The target is a flavodoxin-like domain-containing protein from Methanocella.

Target sequence: MKIGIIVHSQTGHNLAVAEALKAKLAAAGHSANIERINPVDPKQTDAKKIQIEKLPDLSAYDALVLAAPVQAFSLSNVMKAYLPHLPALNGKKVAIFVTKGLPFNWTGGNSSVSAIKNAVESKGGVVVGSELMAWGGDADRDKRIGDMVDRLSKLF

Starting nanobody, numbered sequentially along the chain: QVQLVESGGGLVQPGGSLRLSCAASGSNFIFVLMGWYRQAPGEQRESVASMLSNGRSHYADSVKGRFTISRDNAKNTVALQMNSLKPEDTAVYYCHAYRQIGYGYRGYWGQGTQVTVSS

Predicted complex (target, then binder):
Amino acid sequence: MKIGIIVHSQTGHNLAVAEALKAKLAAAGHSANIERINPVDPKQTDAKKIQIEKLPDLSAYDALVLAAPVQAFSLSNVMKAYLPHLPALNGKKVAIFVTKGLPFNWTGGNSSVSAIKNAVESKGGVVVGSELMAWGGDADRDKRIGDMVDRLSKLF
Amino acid sequence: QVQLVESGGGLVQPGGSLRLSCAASGSNFIFVLMGWYRQAPGEQRESVASMLSNGRSHYADSVKGRFTISRDNAKNTVALQMNSLKPEDTAVYYCHAYRQIGYGYRGYWGQGTQVTVSS
């Protein structure tokens, strides 16, 4: 499948996961591209005023992954600003992953996944799975990334 | 140097009440998350209740409806009102807090206060 990984990454955490996922999807026989979204003005904090530098063309992808961090106990404002720009998804499979700093899912992780899921479904996409990952803790991070991208790759 | 100091532990009969308090010293910032963990002998430490600086809270299923968490952000304090106490609530209770540092977090632990529920 041709898979687009649409990622907002503030500190590089989501980008690191996206790169690992791209490699895992390629090893499984898929074609995966990373589409990083960035704001025109990184100082703008109002999601309704944030403009995205480049809206990726999703028409060539058979399936998508949408990824963002939790910021201030909710979905990042950049991803909030991007989601209304999703085209009609026409039954495309979508997987979600969200990174968070705090180890608890109730501190914005669950609501972030729900916000992405709702936007995808409102455009006719099919959410096939989601993952939450706390970035904290150094000892097992690479293993936790590996395990998570293994699970995500099996959704396609 | 940040220190979390618990108080209010003790011995109480089943059905009784206790109020735990935790004060942070050595800080001039608001913790993004404050809460309580407990550990009984031979058991893993478990989350009891936590509250974000915006007032949103979360409770373990075993304490819902019996325990109430509250915070005073100006004083950097968190409290746990424990009602309808059961012998199963016997544990050392630890204050726990997270500070936001940039896009990261640092956690702090108190020394613990003993709660004993016994006839």
């Amino acid at each position: 499948m041709k898979i687009g990984i649409i990622v907002h990454s503030q500190t590089g955490h989501n980008l690191a996961v996206a790169e690992a996922l791209k490699a895992k999807l390629a090893a499984a026989g898929h074609s995966a591209n990373i589409e990083r979204i960035n704001p025109v003005d990184p100082k703008q904090t109002d999601a309704k005023k944030i403009q995205i530098e480049k809206l990726p063309d999703l028409s060539a992808y058979d399936a998508l992954v949408l990824a963002a961090p939790v910021q201030a106990f909710s979905l990042s404002n950049v991803m909030k600003a991007y989601l209304p720009h999703l085209p009609a998804l026409n039954g495309k499979k979508v997987a979600i992953f969200v990174t968070k700093g705090l180890p608890f899912n109730w501190t914005g992780g669950n609501s972030s996944v729900s916000a992405i899921k709702n936007a995808v479904e409102s455009k006719g996409g099919v959410v096939v799975g989601s993952e939450l990952m706390a970035w904290g803790g150094d000892a097992d991070r690479d293993k936790r990334i590996g395990d998570m991208v293994d699970r995500l790759s099996k959704l396609f | 140097q940040v220190q979390l100091v618990e108080s209010g532990g003790g011995l109480v009969q089943p059905g009784g009440s206790l109020r735990l308090s935790c004060a942070a010293s050595g800080s001039n910032f608001i913790f993004v998350l404050m809460g309580w963990y407990r550990q009984a002998p031979g058991e893993q430490r478990e989350s009891v209740a936590s509250m974000l600086s915006n007032g949103r809270s979360h409770y373990a299923d075993s304490v819902k409806g019996r325990f109430t968490i509250s915070r005073d952000n100006a004083k950097n304090t968190v409290a746990l009102q424990m009602n309808s106490l059961k012998p199963e609530d016997t544990a050392v209770y630890y204050c726990h807090a997270y500070r936001q540092i940039g896009y990261g977090y640092r956690g702090y632990w108190g020394q613990g206060t003993q709660v004993t529920v016994s006839s």

All structures and binding effects described here are computed, and none has been measured in a laboratory.

What happens when the binder takes Y98->L and Y105->M together? Both sit in CDR3, where Y98 lies against the target's loop residues L102, P103 and F104, and Y105 against its G101 and L102. The mutant comes out far behind the starting design in the prediction. It has no reliable modelled placement, so its contacts are unknown. Losing two broad rings may leave the loop poorly covered, but neither edit can be blamed alone.

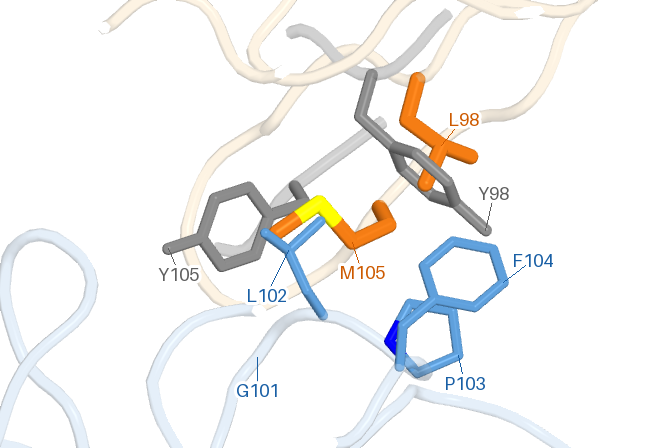
Binder edits Y98->L and Y105->M near target G101, L102, P103 and F104, with old side chains gray, new ones orange and target residues blue. Each close-up shows one of several predicted models, with close polar atoms joined by dashes; the discussion ignores those that don't recur across predictions.

How do Y98->H and Y103->D fare? Binder Y98 covers target L102 to F104, while Y103, also in CDR3, hydrogen-bonds to target Q10 and touches Q10 and T11. The calculation disfavors the pair, and the start remains the incumbent, the best design so far. The binding mode is again uncertain. Histidine is smaller and more polar than tyrosine, and aspartate is costly to bury, so either could be responsible.

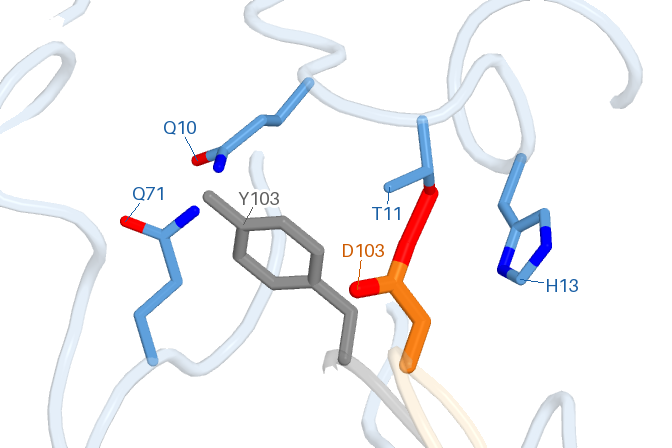
Binder edit Y103->D near target Q10, T11, H13 and Q71.

Does G107->L matter, given that this CDR3 glycine makes no lasting contact with the target? The mutant comes out ahead in the prediction and becomes the incumbent. The leucine makes no lasting contact either, but the interface shifts. Binder V32 reaches target L102, N54 meets F73, and R56 hydrogen-bonds to the F73 backbone, while binder Y37 leaves F104 and Y103 leaves Q10. The benefit is probably indirect, perhaps because replacing a flexible glycine restricts the shape of CDR3.

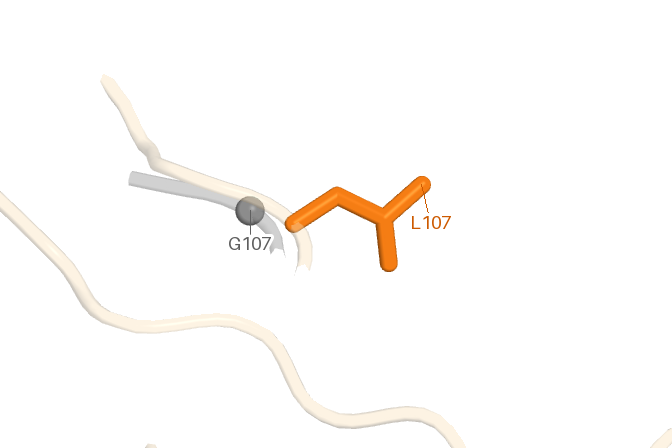
Binder edit G107->L, with no target residue near enough to draw.

What about L33->D with L52->I? In the incumbent, CDR1's L33 touches target L102, F104 and W106, and CDR2's L52 touches target F73, W106 and T107. This mutant is strongly disfavored by the calculation, which finds no dependable arrangement for the complex. A carboxylate among such greasy side chains is a plausible cause, though isoleucine's branching near the backbone could also spoil the fit.

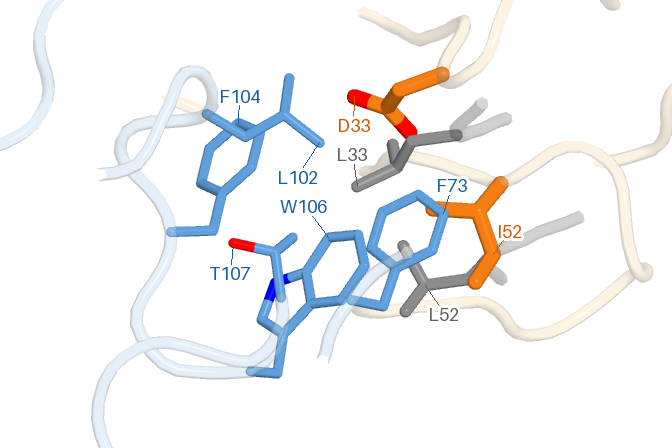
Binder edits L52->I and L33->D near target F73, L102, F104, W106 and T107.

Next come S57->T in CDR2 and G104->Y in CDR3: what follows when binder S57 only grazes target W106, and G104 only grazes target G136? The calculation favors the mutant, and both edits join G107->L in the incumbent. T57 still just brushes W106, and Y104 has no persistent partner on the target. Neighboring binder Y103 recovers its contact and hydrogen bond with target Q10 and leaves H13. The new side chains' own contacts do not explain the gain, which may come from a change in loop shape.

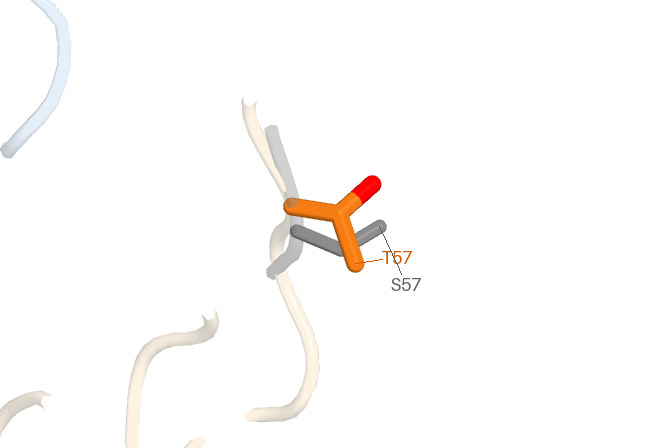
Binder edit S57->T, with no target residue within drawing range.

Where do R56->E and Y103->P leave the design? CDR2's R56 hydrogen-bonds to the backbone of target F73 and rests on W106, while binder Y103 bonds to target Q10 and touches T11. The mutant falls behind the incumbent in the prediction. E56 loses the hydrogen bond and hardly reaches W106, and P103 keeps only T11, although binder H96 gains target F104. Neither new side chain can donate a hydrogen bond as the old ones could, which may account for the loss.

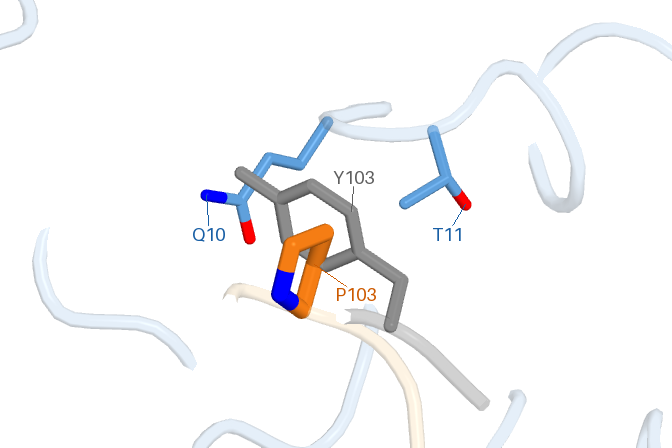
Binder edit Y103->P near target Q10 and T11.

How does CDR2 respond to L52->F and S53->D? Binder L52 sits against target F73, W106 and T107, and S53 is at the very edge of F73. The prediction puts this mutant far behind, without a trustworthy bound structure. Phenylalanine may be too bulky for the leucine's space, or aspartate may sit badly beside the F73 ring.

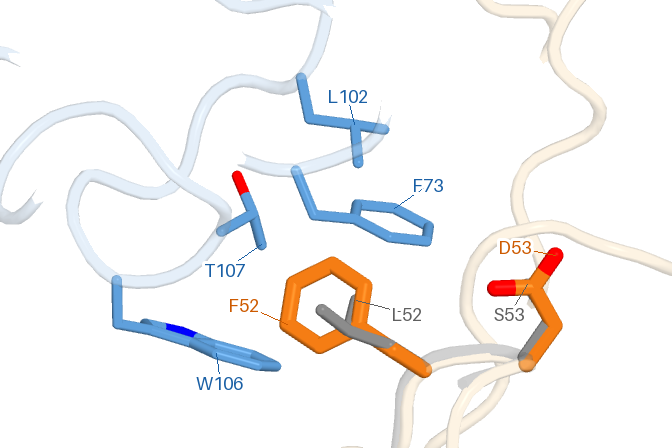
Binder edits L52->F and S53->D, laid onto the incumbent's pose, near target F73, L102, W106 and T107.

And S53->W alone, replacing the binder serine that skims target F73? It is disfavored by the calculation. The tryptophan also only skims F73, while binder V32 and N54 lose that residue and L52 loses target T107. Binder R56 gains a hydrogen bond to the W106 backbone, H96 gains F104 and Y104 gains T11, but these evidently do not compensate. The large ring seems to displace its neighbors without finding a useful surface of its own.

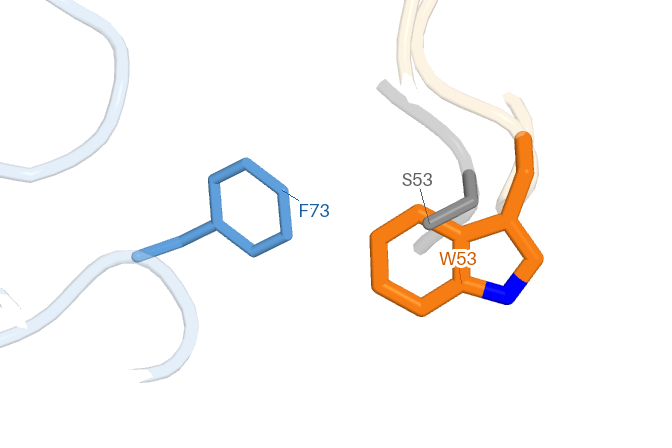
Binder edit S53->W beside target F73.

What results from L33->V and Y103->L? Binder L33 now touches target F104 and W106, and Y103 has its hydrogen bond to target Q10 and its contact with T11. The mutant lands far behind the incumbent in the prediction. V33 touches L102 in place of the aromatic rings, and L103 retains only T11. Binder R56 trades its packing against target W106 for a bond to that residue's backbone. Valine is probably too short to reach the rings, and leucine has no hydroxyl to offer Q10, so both edits may contribute.

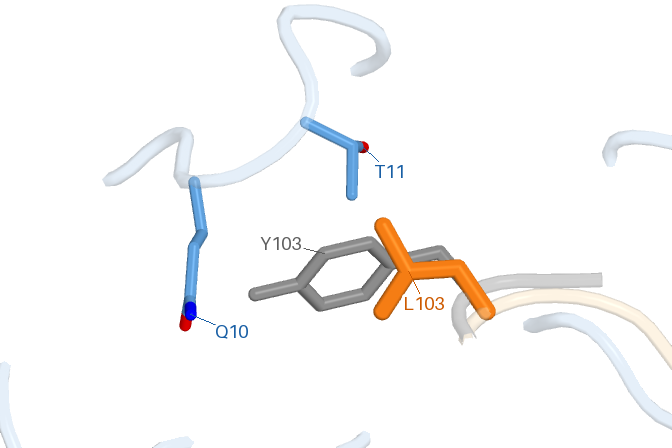
Binder edit Y103->L near target Q10 and T11.

What is the effect of R56->V with Y98->M? Binder R56 engages target W106 and the F73 backbone, and Y98 spans target L102, P103 and F104. The calculation disfavors this mutant by a wide margin and cannot place it with confidence. Valine lacks arginine's reach and hydrogen bonding, and methionine lacks tyrosine's flat face, so two parts of the interface may weaken at once.

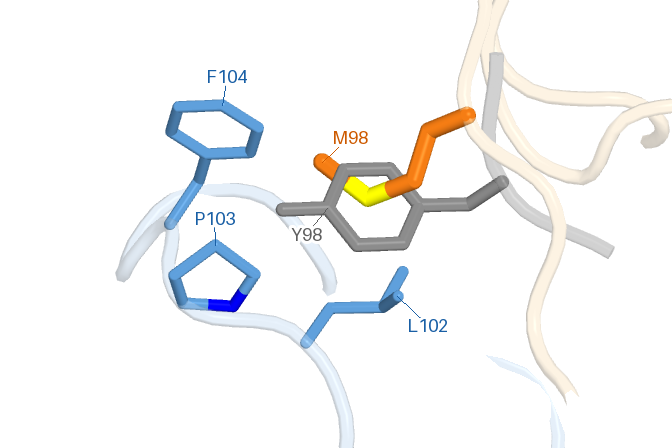
Binder edit Y98->M near target L102, P103 and F104.

How does the pair V32->A and Y105->V compare with the incumbent? CDR1's V32 touches target F73 and L102, and CDR3's Y105 touches target G101 and L102. The mutant comes out far ahead in the prediction, and both edits are carried forward. A32 keeps F73, and V105 keeps G101 and L102. The main change is at binder Y103, which leaves target Q10 and T11, settles against H13 and T99, and hydrogen-bonds to T99. The smaller side chains may let CDR3 seat this tyrosine more deeply, though their separate contributions are unknown.

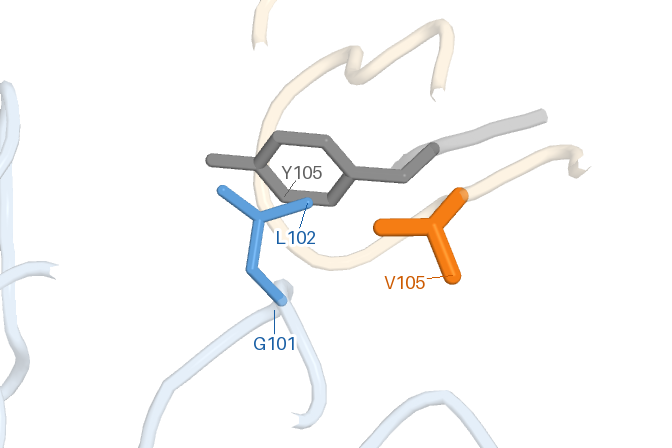
Binder edit Y105->V near target G101 and L102.

What do N54->D and Y98->L do in this background? CDR2's N54 touches target F73, and binder Y98 still lies across target L102, P103 and F104. The pair is heavily disfavored by the calculation. Both new residues keep the same partners. Binder A32 gains target L102, Y103 gains a bond to the T99 backbone, and R56 shifts its packing from W106 to F73. These contacts do not readily explain so large a drop. Leucine may cover the loop less fully than a ring, or the charge beside F73 may be costly.

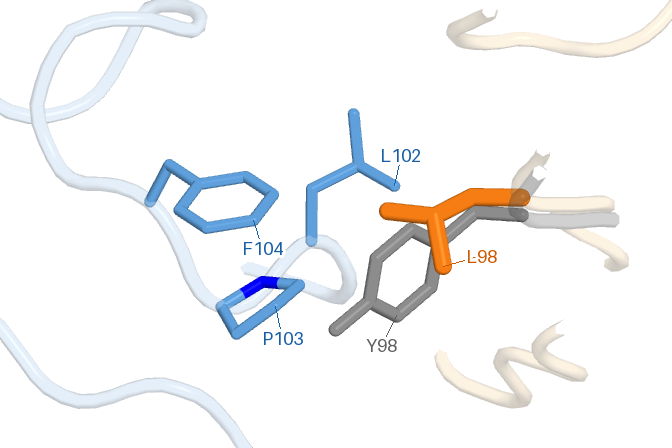
Binder edit Y98->L near target L102, P103 and F104.

Consider R56->F with Y98->S: how does it rank? Binder R56 now lies on target W106 and hydrogen-bonds to its backbone, while Y98 covers target L102 to F104. The prediction leaves the mutant far behind, with no settled binding mode. Serine offers almost none of tyrosine's surface and phenylalanine cannot make arginine's hydrogen bond, so either loss could matter.

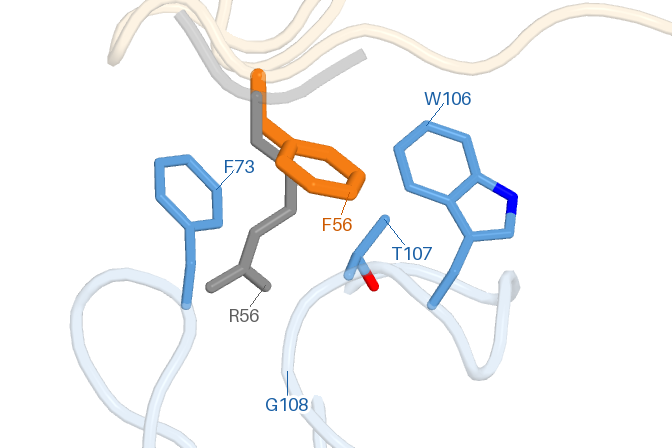
Binder edit R56->F near target F73, W106, T107 and G108.

What becomes of the design with L52->M and Y103->Q? Binder L52 touches target F73, W106 and T107. Binder Y103 nestles among target H13, P69, T99, K100 and W135, with a hydrogen bond to T99. The calculation strongly disfavors the mutant. M52 keeps the leucine's partners, while Q103 hydrogen-bonds to H13 and T99 and gains G101 but loses P69. Binder Y104 gains target H13, A32 loses F73, and R56 no longer rests on W106. Added hydrogen bonds may be a poor trade for a ring that fills the pocket, although the flexible methionine could share the blame.

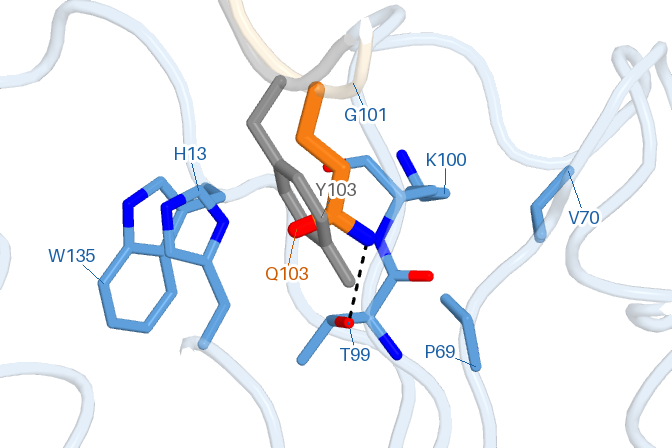
Binder edit Y103->Q among target H13, P69, V70, T99, K100, G101 and W135.

What if R56->F is paired with Q100->L? Binder R56 holds target W106 through packing and a backbone hydrogen bond, and CDR3's Q100 touches target L102. This mutant comes out behind in the prediction. F56 makes only glancing contact with W106, although L100 adds G101, binder A32 gains L102 and Y103 bonds to the T99 backbone. Losing arginine's hold probably outweighs these gains. The drop is smaller than when R56->F accompanied Y98->S, which suggests that the serine did much of the earlier damage, unless L100 is compensating here.

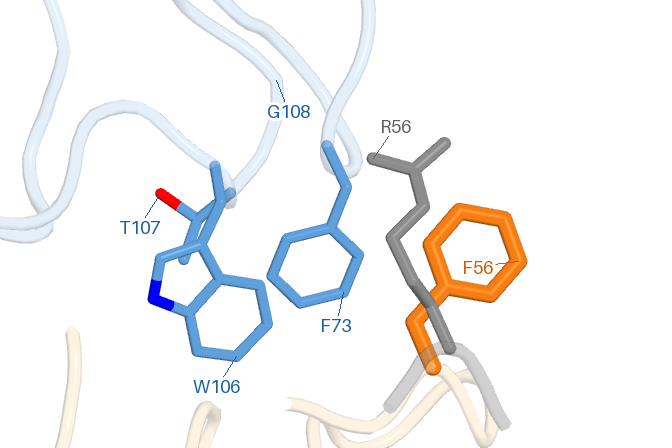
Binder edit R56->F, from the mutant with Q100->L, near target F73, W106, T107 and G108.

How does N54->W fare alone, replacing the CDR2 asparagine that touches target F73? It is disfavored by a large margin in the calculation, and no reliable complex emerges. The likeliest reading is that there is too little room for tryptophan beside F73.

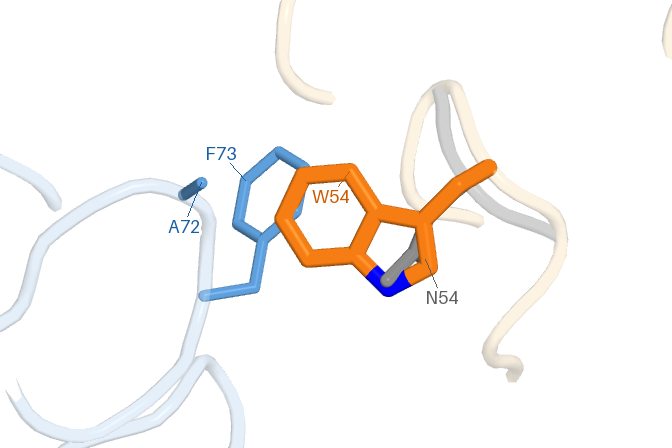
Binder edit N54->W, laid onto the incumbent's pose, near target A72 and F73.

The best design overall carries V32->A, S57->T, G104->Y, Y105->V and G107->L. It comes out far ahead of the start in the prediction, and its interface is modelled with confidence.

Final sequence: QVQLVESGGGLVQPGGSLRLSCAASGSNFIFALMGWYRQAPGEQRESVASMLSNGRTHYADSVKGRFTISRDNAKNTVALQMNSLKPEDTAVYYCHAYRQIGYYVRLYWGQGTQVTVSS

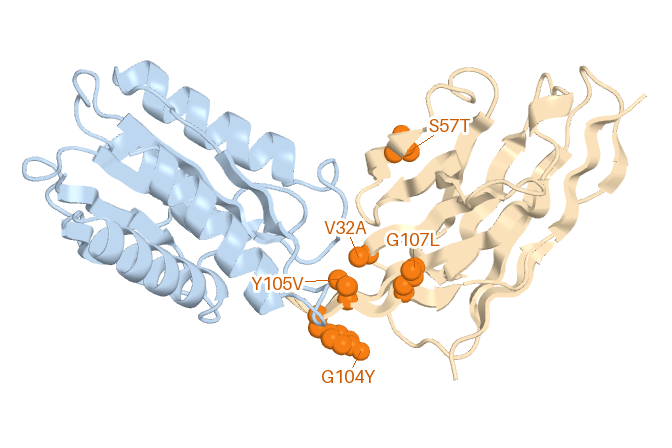
The whole final complex, with the target pale blue, the binder pale orange and the side chains that differ from the start shown as orange spheres.

The predictions favor a binder that covers the target's largely hydrophobic loop from G101 to T107, together with nearby F73. Binder Y98 lays a ring across target L102, P103 and F104, and leucines at binder positions 33 and 52 meet F104, W106 and F73 between them. Binder S50 and H58 also border W106, and R56 supplies both a long side chain against it and a hydrogen bond to its backbone. Binder Y103 brings a ring to the pocket around target H13, P69, K100 and W135, and a hydrogen bond to T99. Every mutant altering binder position 33, 52, 56, 98 or 103 falls behind, though each carries a second edit.

The calculation also favors small nonpolar residues at binder positions 32 and 105 as a pair, leucine at 107, and T57 together with Y104, the last three without substantial target contact of their own. It argues against tryptophan at binder position 53 or 54 and, less certainly, against acidic residues beside the target's aromatic rings or giving up the tyrosines at 98 and 103.